# A nanobody against a DUF3782 domain-containing protein

A phenylalanine on a β-strand stands at the middle of this site, with greasy side chains from nearby strands and a helix around it and charged residues at the rim. The target is a DUF3782 domain-containing protein from the TACK group, and the binder is a nanobody. All structures and binding effects here are computed, and none is measured.

Target sequence: MLEIYKHALEERGIEPGRVEKFVYIDDGRYYRPGARIEVDVYIHDGKTYLLEVKPRAELEDVEWFYEKAQIVEKILGRKADKLIIVAVNIDREELERAEKLGIDAIYGAVIE

Starting nanobody: EVQLVESGGGLVQAGGSLRLSCVASGISYHANATAWYRQPPGNERDWVATIMGGVSGRADSVKGRFTVSRDNAKNTLYLQMNSLEPEDTATYYCWDHQKSIWGQGTLVTVSS

Modelled complex:
């Protein structure tokens, strides 16, 4: 998935091979007991980027990503320098919502 | 097959210190244990501390007392526990966020 957008990621200072999956199992302190909080993380050269990778990104995906990102920031003890959604297809409404939340989007096509 | 093995638990007086270790076994894989959780007797497993990419966070209940660190050359995750309290009594588990695997646990008992 990330290999498709290697150039776009590199323009943002992200080496795709350094992106790692991060899973936190919540005990209720941030969201819900037993919740699996999963994002992709890039930490290199003092930069912390949080990513969500979806084949199709829908409105609920943007909202959930934003919430997860805030939790992960608390766990890691630092603010992300950038939040990024990477998708093959993204709904117009979701793209607009991502922009309002300050989430960068990398995508192939917008679904009207 | 990769397994995580915790060690360093035991009985300690309140105010004392312990250092837990978590070592990955399995020649074919390099486990990246990144977190400690604990399960107090009769209770659910709680998050304690996480380290990823040199960045670390820990639960408020252990802030200032516990430090997570990692020795990549030894493929070992550590938890330094200082100023131990009876409430720290639990089985401590390490966690690999990418492979989603748990260790077997090491018991820590803190007496008054």
């Amino acid at each position: 998935m990330l290999e498709i957008y290697k150039h776009a990621l590199e323009e943002r200072g992200i080496e795709p091979g350094r992106v790692e999956k991060f899973v936190y199992i919540d005990d209720g302190r941030y969201y819900r007991p037993g919740a699996r909080i999963e994002v992709d993380v890039y930490i290199h050269d003092g930069k912390t980027y949080l990513l969500e990778v979806k084949p199709r990104a829908e409105l609920e995906d943007v909202e959930w990503f934003y919430e997860k990102a805030q939790i992960v920031e608390k766990i890691l003890g630092r603010k992300a320098d950038k939040l990024i959604i990477v998708a093959v297809n993204i709904d117009r409404e979701e793209l607009e919502r991502a922009e309002k939340l300050g989430i960068d989007a990398i995508y192939g096509a917008v679904i009207e | 097959e990769v397994q995580l093995v915790e060690s360093g638990g035991g009985l300690v007086q309140a105010g004392g210190s312990l250092r837990l270790s978590c070592v990955a076994s399995g020649i074919s894989y390099h486990a990246n244990a990144t977190a400690w959780y604990r399960q107090p007797p009769g209770n659910e497993r709680d998050w304690v501390a996480t380290i990823m990419g040199g960045v670390s966070g820990r639960a408020d209940s252990v802030k200032g007392r516990f430090t997570v660190s990692r020795d990549n050359a030894k493929n070992t995750l550590y938890l330094q526990m200082n100023s131990l309290e009876p409430e720290d009594t639990a089985t401590y588990y390490c966690w690999d966020h990418q492979k989603s695997i748990w260790g077997q646990g090491t018991l820590v008992t803190v007496s008054s």

Residues are numbered sequentially along each chain, without an antibody numbering scheme. The nanobody's CDR2 covers that phenylalanine, the target's Phe22, while CDR3 and the framework follow the strand from Glu20 to Ile25. Each variant is built on the best design so far, the incumbent, and compared with it. All mutations are in the nanobody.

## Val55Glu

What does a glutamate do at position 55 of CDR2?

Val55Glu is predicted to impair binding severely. Valine rests against the target's Leu76 and Arg78, whereas the variant has no reliable placement. Glutamate could in principle pair with Arg78, but a charge beside Leu76 probably costs more than that would return.

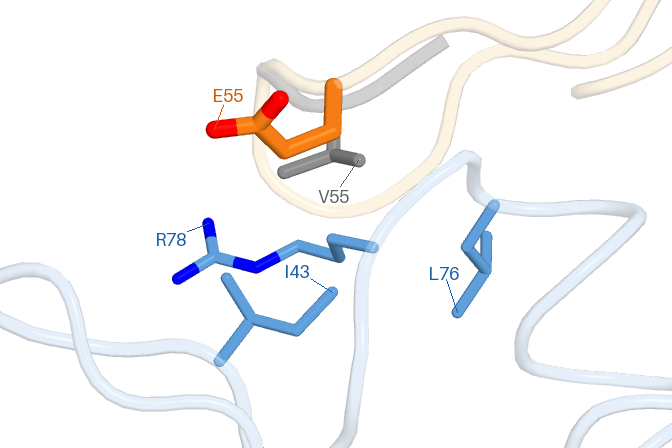
Val55Glu overlaid on the incumbent's pose near target Ile43, Leu76 and Arg78, with the old side chain gray, the new one orange and target residues blue. These views use one predicted model apiece and draw its polar contacts as dashes; the discussion ignores those that don't recur across predictions.

## Gln98Arg

How does arginine fare at position 98 of CDR3?

With Gln98Arg, predicted affinity decreases sharply. Glutamine lies against the target's Glu20, which makes a salt bridge conceivable, yet the model cannot settle on a complex. Repulsion from the neighboring target Lys21 is one possible cause.

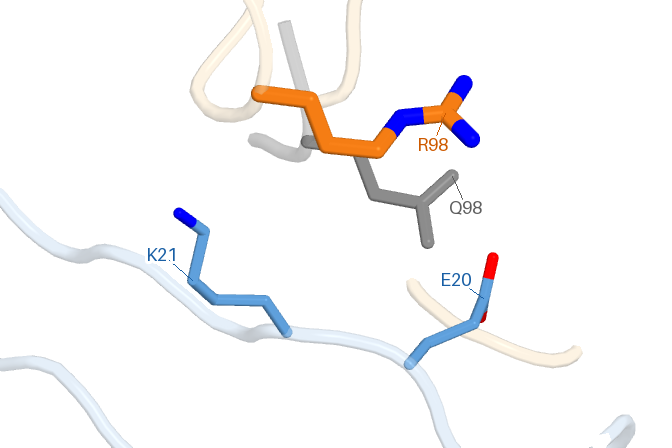
Gln98Arg beside target Glu20 and Lys21.

## Gly53Val

What follows from giving position 53 a side chain?

Gly53Val is far less likely to bind, by the model. This CDR2 glycine only grazes the target's Ile43, and the variant finds no convincing fit. The loop may need glycine's small size or its backbone freedom.

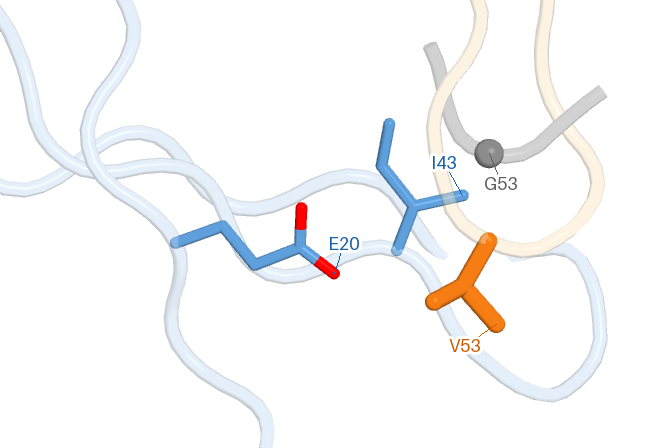
Gly53Val near target Glu20 and Ile43.

## Met52Leu

Can leucine stand in for methionine in CDR2?

Computed binding goes down steeply with Met52Leu. Methionine lies across the target's Glu20, Phe22 and Val41, while leucine leaves the docking uncertain. Both are hydrophobic, so the difference is probably shape: a slender, flexible chain can reach where a forked one cannot.

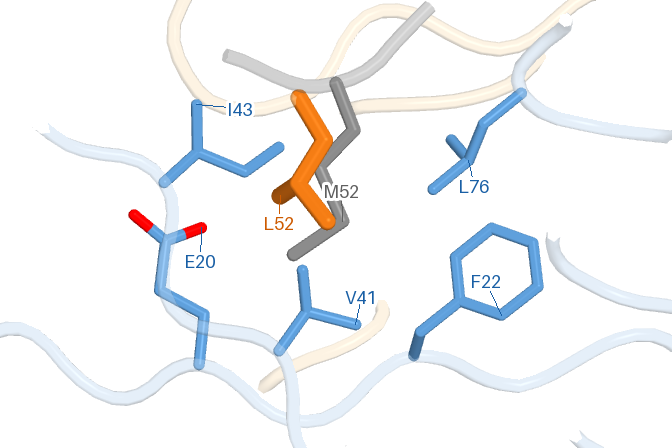
Met52Leu among target Glu20, Phe22, Val41, Ile43 and Leu76.

## Thr50Val, Ser56Gly and Gly57Ser

What do these CDR2 mutations do together?

Thr50Val, Ser56Gly and Gly57Ser are predicted to diminish binding greatly. Thr50 sits against the target's Phe22 and Ile75, Ser56 brushes Ile75 and Leu76, and Gly57 skims Ile75. No trustworthy complex emerges, and the loss cannot be assigned to any one mutation.

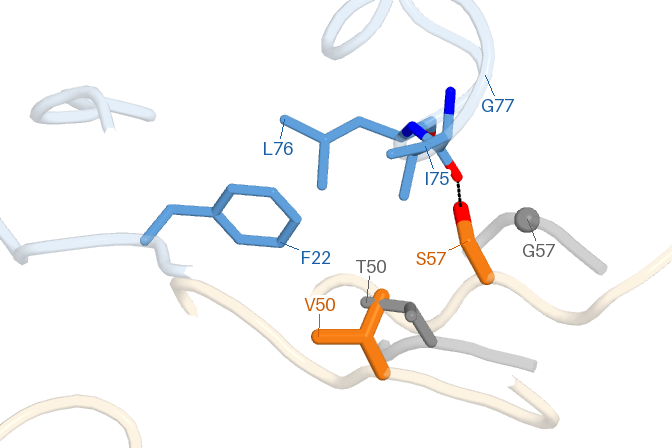
Thr50Val and Gly57Ser near target Phe22, Ile75, Leu76 and Gly77.

## Thr50Ala

What happens when position 50 is trimmed?

Thr50Ala brings a large decrease in predicted affinity. Alanine lacks the hydroxyl and methyl groups of the threonine that meets the target's Phe22 and Ile75, and the model no longer places the nanobody securely. Threonine may fill space there or help hold CDR2 in shape.

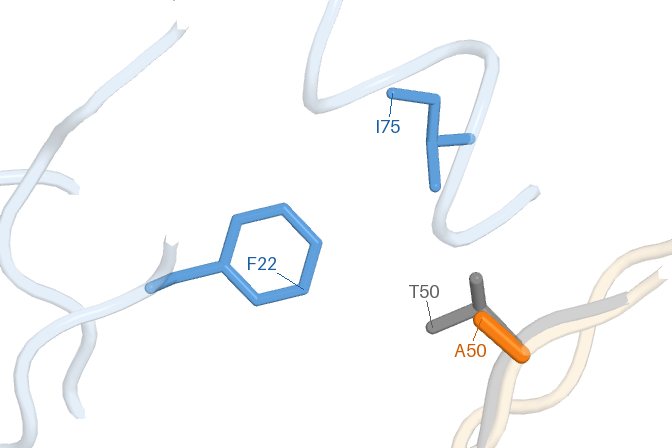
Thr50Ala overlaid on the incumbent's pose beside target Phe22 and Ile75.

## Met52Lys, Gly53Val and Ser100Asp

How does a variant with changes in both CDR2 and CDR3 compare?

With Met52Lys, Gly53Val and Ser100Asp, computed binding goes far down. Lysine brings charge to the position facing the target's Phe22 and Val41, and aspartate replaces a serine hydrogen-bonded to the target's Arg36. No clear binding mode results. Gly53Val already does comparable damage alone, so little is learned about either charge.

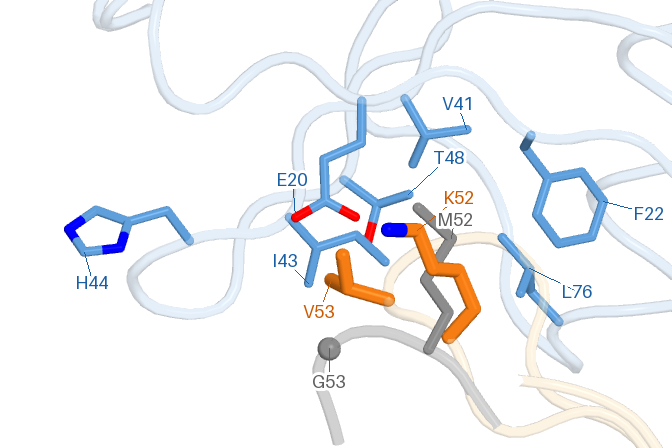
Met52Lys and Gly53Val overlaid on the incumbent's pose near target Glu20, Phe22, Val41, Ile43 and Leu76.

## Gly53Glu, Gly57Ser and Ala59Thr

What comes of enlarging three small CDR2 residues?

The variant with Gly53Glu, Gly57Ser and Ala59Thr is much less likely to bind, by the model. The original residues make only glancing contact with the target's Ile43, Ile75 and Arg29, respectively, yet the docking becomes unreliable. Replacing glycines may distort the loop, though no single mutation is isolated.

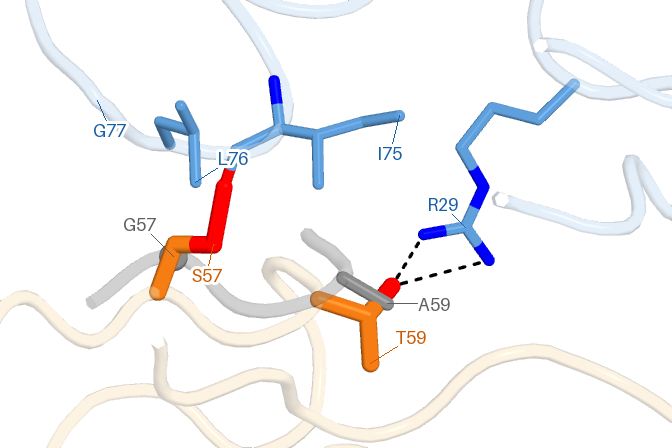
Gly57Ser and Ala59Thr near target Arg29, Ile75, Leu76 and Gly77.

## Met52Asn

How does a polar residue do at position 52?

Met52Asn is predicted to impair binding heavily, and it yields no dependable complex. A short amide is a poor chemical match for the target's Phe22 and Val41. Taken with the leucine result, this suggests that the position needs both methionine's reach and its nonpolar character.

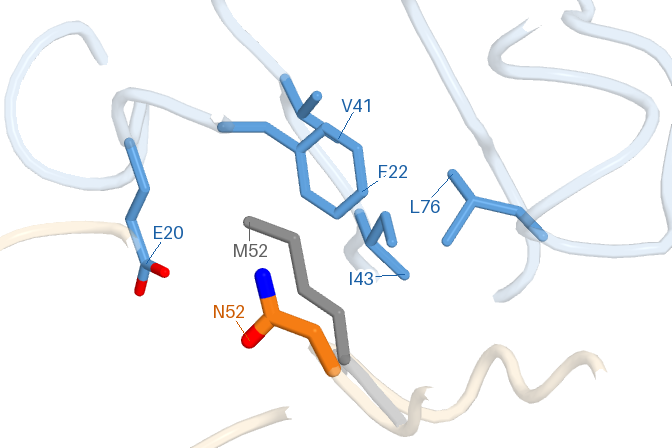
Met52Asn overlaid on the incumbent's pose among target Glu20, Phe22, Val41, Ile43 and Leu76.

## Ser100Asn

What does asparagine change at position 100 of CDR3?

Ser100Asn leaves predicted affinity about the same. Serine's hydrogen bond to the target's Arg36 gives way to a faint touch, so that bond appears dispensable. With no gain, the incumbent keeps its serine.

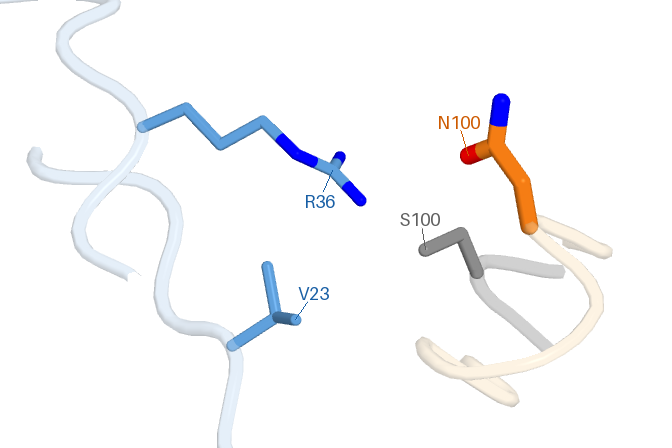
Ser100Asn near target Val23 and Arg36.

## Val55Ser

What is the effect of serine at position 55?

Predicted affinity decreases greatly with Val55Ser. Valine's contact with the target's Leu76 and Arg78 has no clear counterpart, since the variant cannot be positioned with confidence. Serine and glutamate both fare badly here, which points to a need for nonpolar surface.

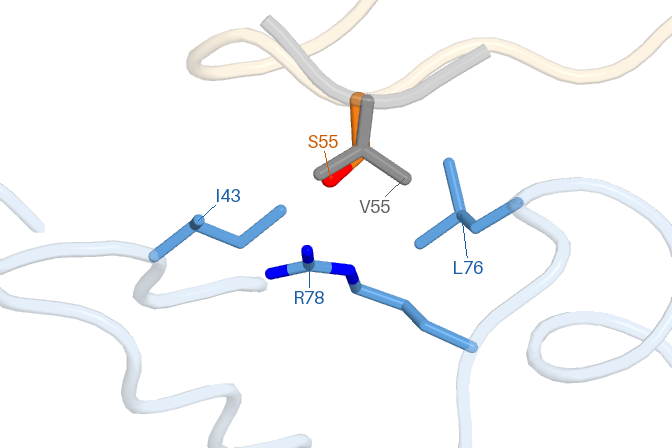
Val55Ser near target Ile43, Leu76 and Arg78.

## Trp95Met

What happens when methionine replaces the CDR3 tryptophan?

Trp95Met is predicted to improve binding, and this variant becomes the incumbent. Tryptophan leans on the target's Val23 and Ile25 and hydrogen-bonds to the Val23 backbone. Methionine keeps only the side-on contact with Val23, and the nanobody's Thr50 also comes away from the target's Phe22. These losses do not explain the gain, though a smaller, flexible side chain may let CDR3 settle more comfortably along the strand.

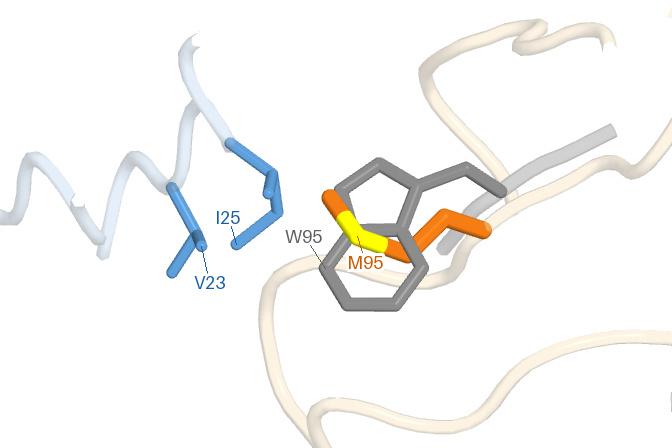
Trp95Met beside target Val23 and Ile25.

## Arg58Val

How does valine do at position 58 of CDR2?

Arg58Val sends computed binding down by a wide margin. Arginine just brushes the target's Ile75, and valine makes no lasting contact. The framework's Trp47 also loses its hold on the target's Arg29, so the harm may be indirect, through a shift in neighboring residues.

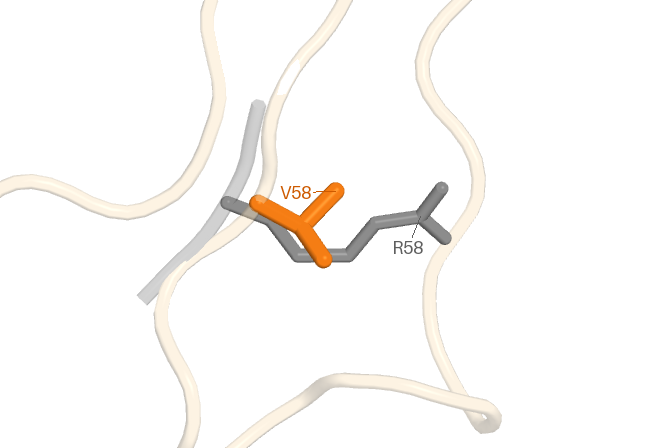
Arg58Val, with no target residue close enough to be drawn.

## Gly57Asp, Gln98Trp and Ser100Gly

What does this combination across CDR2 and CDR3 do?

Together, Gly57Asp, Gln98Trp and Ser100Gly are predicted to diminish binding sharply, leaving no well-defined complex. Aspartate puts charge near the target's Ile75, tryptophan adds bulk where glutamine now lightly meets Glu20 and Lys21, and glycine cannot keep the side-chain hydrogen bond to Arg36. Since Ser100Asn gives up that bond harmlessly, the other two are likelier causes, though unproven.

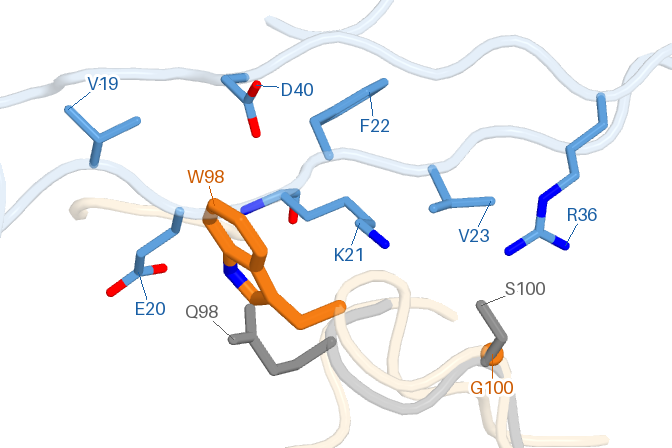
Gln98Trp and Ser100Gly overlaid on the incumbent's pose near target Glu20, Lys21, Phe22, Val23 and Arg36.

## His97Ile

How does isoleucine fare at position 97 of CDR3?

His97Ile makes the nanobody far less likely to bind, by the model. In the incumbent, histidine rests on the target's Val23, while the variant has no settled placement. Isoleucine might suit a valine neighbor, but its side chain cannot hydrogen-bond, which may matter beside a strand's exposed backbone.

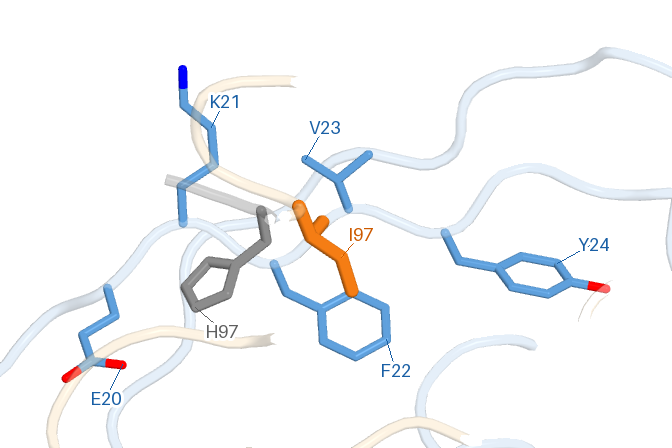
His97Ile overlaid on the incumbent's pose along target Glu20 to Tyr24.

## Met52Asn, Val55Ser and His97Leu

What results from combining these three mutations?

Predicted affinity decreases steeply with Met52Asn, Val55Ser and His97Leu, and the docking is again uncertain. The first two remove nonpolar side chains from the target's Phe22, Val41 and Leu76, and each is damaging alone in the starting design. The effect of leucine beside the target's Val23 therefore cannot be judged.

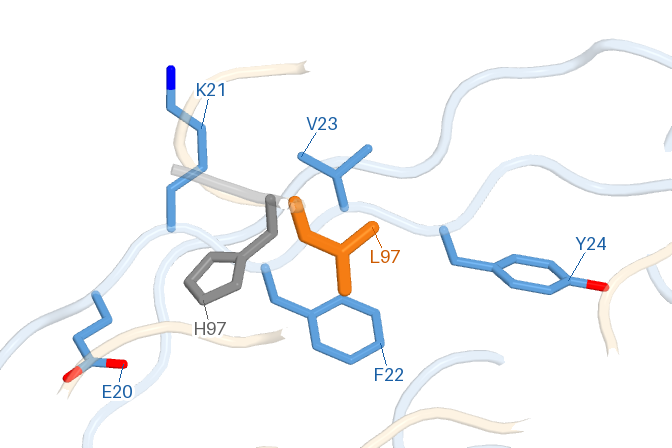
His97Leu overlaid on the incumbent's pose along target Glu20 to Tyr24.

## Val55Leu, Arg58Ser and His97Gln

How does the nanobody respond to this set of mutations?

Val55Leu, Arg58Ser and His97Gln are predicted to boost binding, and all three pass into the new incumbent. Leucine keeps valine's contacts with the target's Leu76 and Arg78 and also reaches Ile43, which the nanobody's Met52 now meets too. Glutamine stays against the target's Val23 and adds a hydrogen bond to its backbone.

Ser58 has no persistent target contact, so arginine is evidently not essential there in this setting. Fuller hydrophobic contact and the new hydrogen bond are plausible reasons for the gain, but the credit belongs to the set.

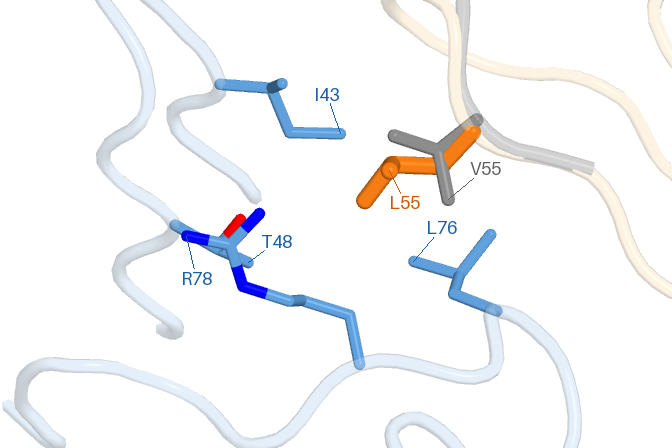
Val55Leu among target Ile43, Thr48, Leu76 and Arg78.

## Leu55Ile

Does it matter which isomer occupies position 55?

With Leu55Ile, computed binding goes down sharply, so leucine stays. Isoleucine touches the same target residues, Ile43, Leu76 and Arg78. Elsewhere, however, the nanobody's Trp47 loses its backbone hydrogen bond to the target's Asp27, and Gln97 loses its bond to the Val23 backbone. Isoleucine's different shape may tilt the nanobody enough to loosen these distant links.

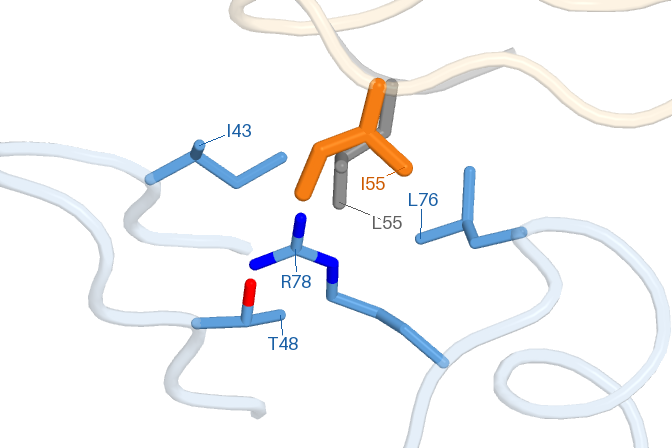
Leu55Ile among target Ile43, Thr48, Leu76 and Arg78.

## The resulting design

The best design overall carries Val55Leu, Arg58Ser, Trp95Met and His97Gln. It is predicted to bind far better than the starting nanobody, and its interface is modelled with confidence.

Final nanobody: EVQLVESGGGLVQAGGSLRLSCVASGISYHANATAWYRQPPGNERDWVATIMGGLSGSADSVKGRFTVSRDNAKNTLYLQMNSLEPEDTATYYCMDQQKSIWGQGTLVTVSS

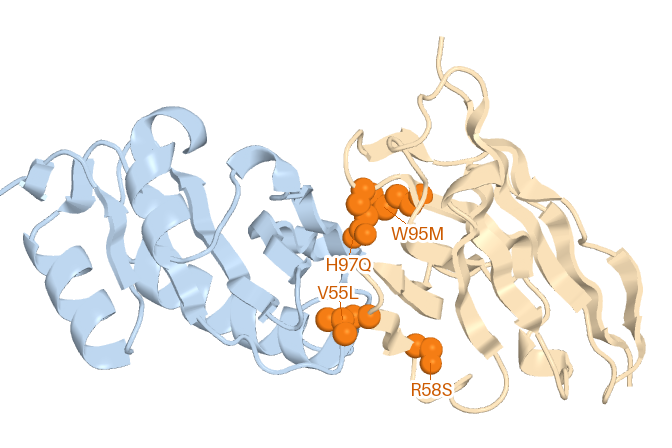
The whole final complex, with the target pale blue, the nanobody pale orange and the side chains that differ from the start as orange spheres.

## What does this target want from a binder?

The predictions favor closely fitted nonpolar side chains over the target's Phe22, Val41, Ile43 and Leu76. In CDR2, that means a long, flexible methionine at 52 and a leucine at 55, with Thr50 and Gly53 retained.

Along the target's strand, they favor nonpolar contact combined with hydrogen bonds to the backbone. The nanobody's Met95 rests on Val23, while the amide-bearing Gln97 and Gln98 bond to the backbones of Val23 and Lys21. Position 100, near the target's Arg36, accepts serine or asparagine.

The framework contributes aromatic residues whose importance is untested. Tyr37 and Trp102 lie against the target's Ile25, with Tyr37 also bonding to its backbone, and Trp47 meets Tyr24, Arg29 and Ile75 while making a backbone hydrogen bond to Asp27.

The predictions argue against polar or charged residues at 52 and 55, alanine at 50, valine at 53 or 58, isoleucine at 97 and arginine at 98. A nearby opposite charge on the target is not enough to justify adding a charged residue. Hydrophobicity alone is not enough either, since leucine at 52 and isoleucine at 55 both greatly reduce predicted binding.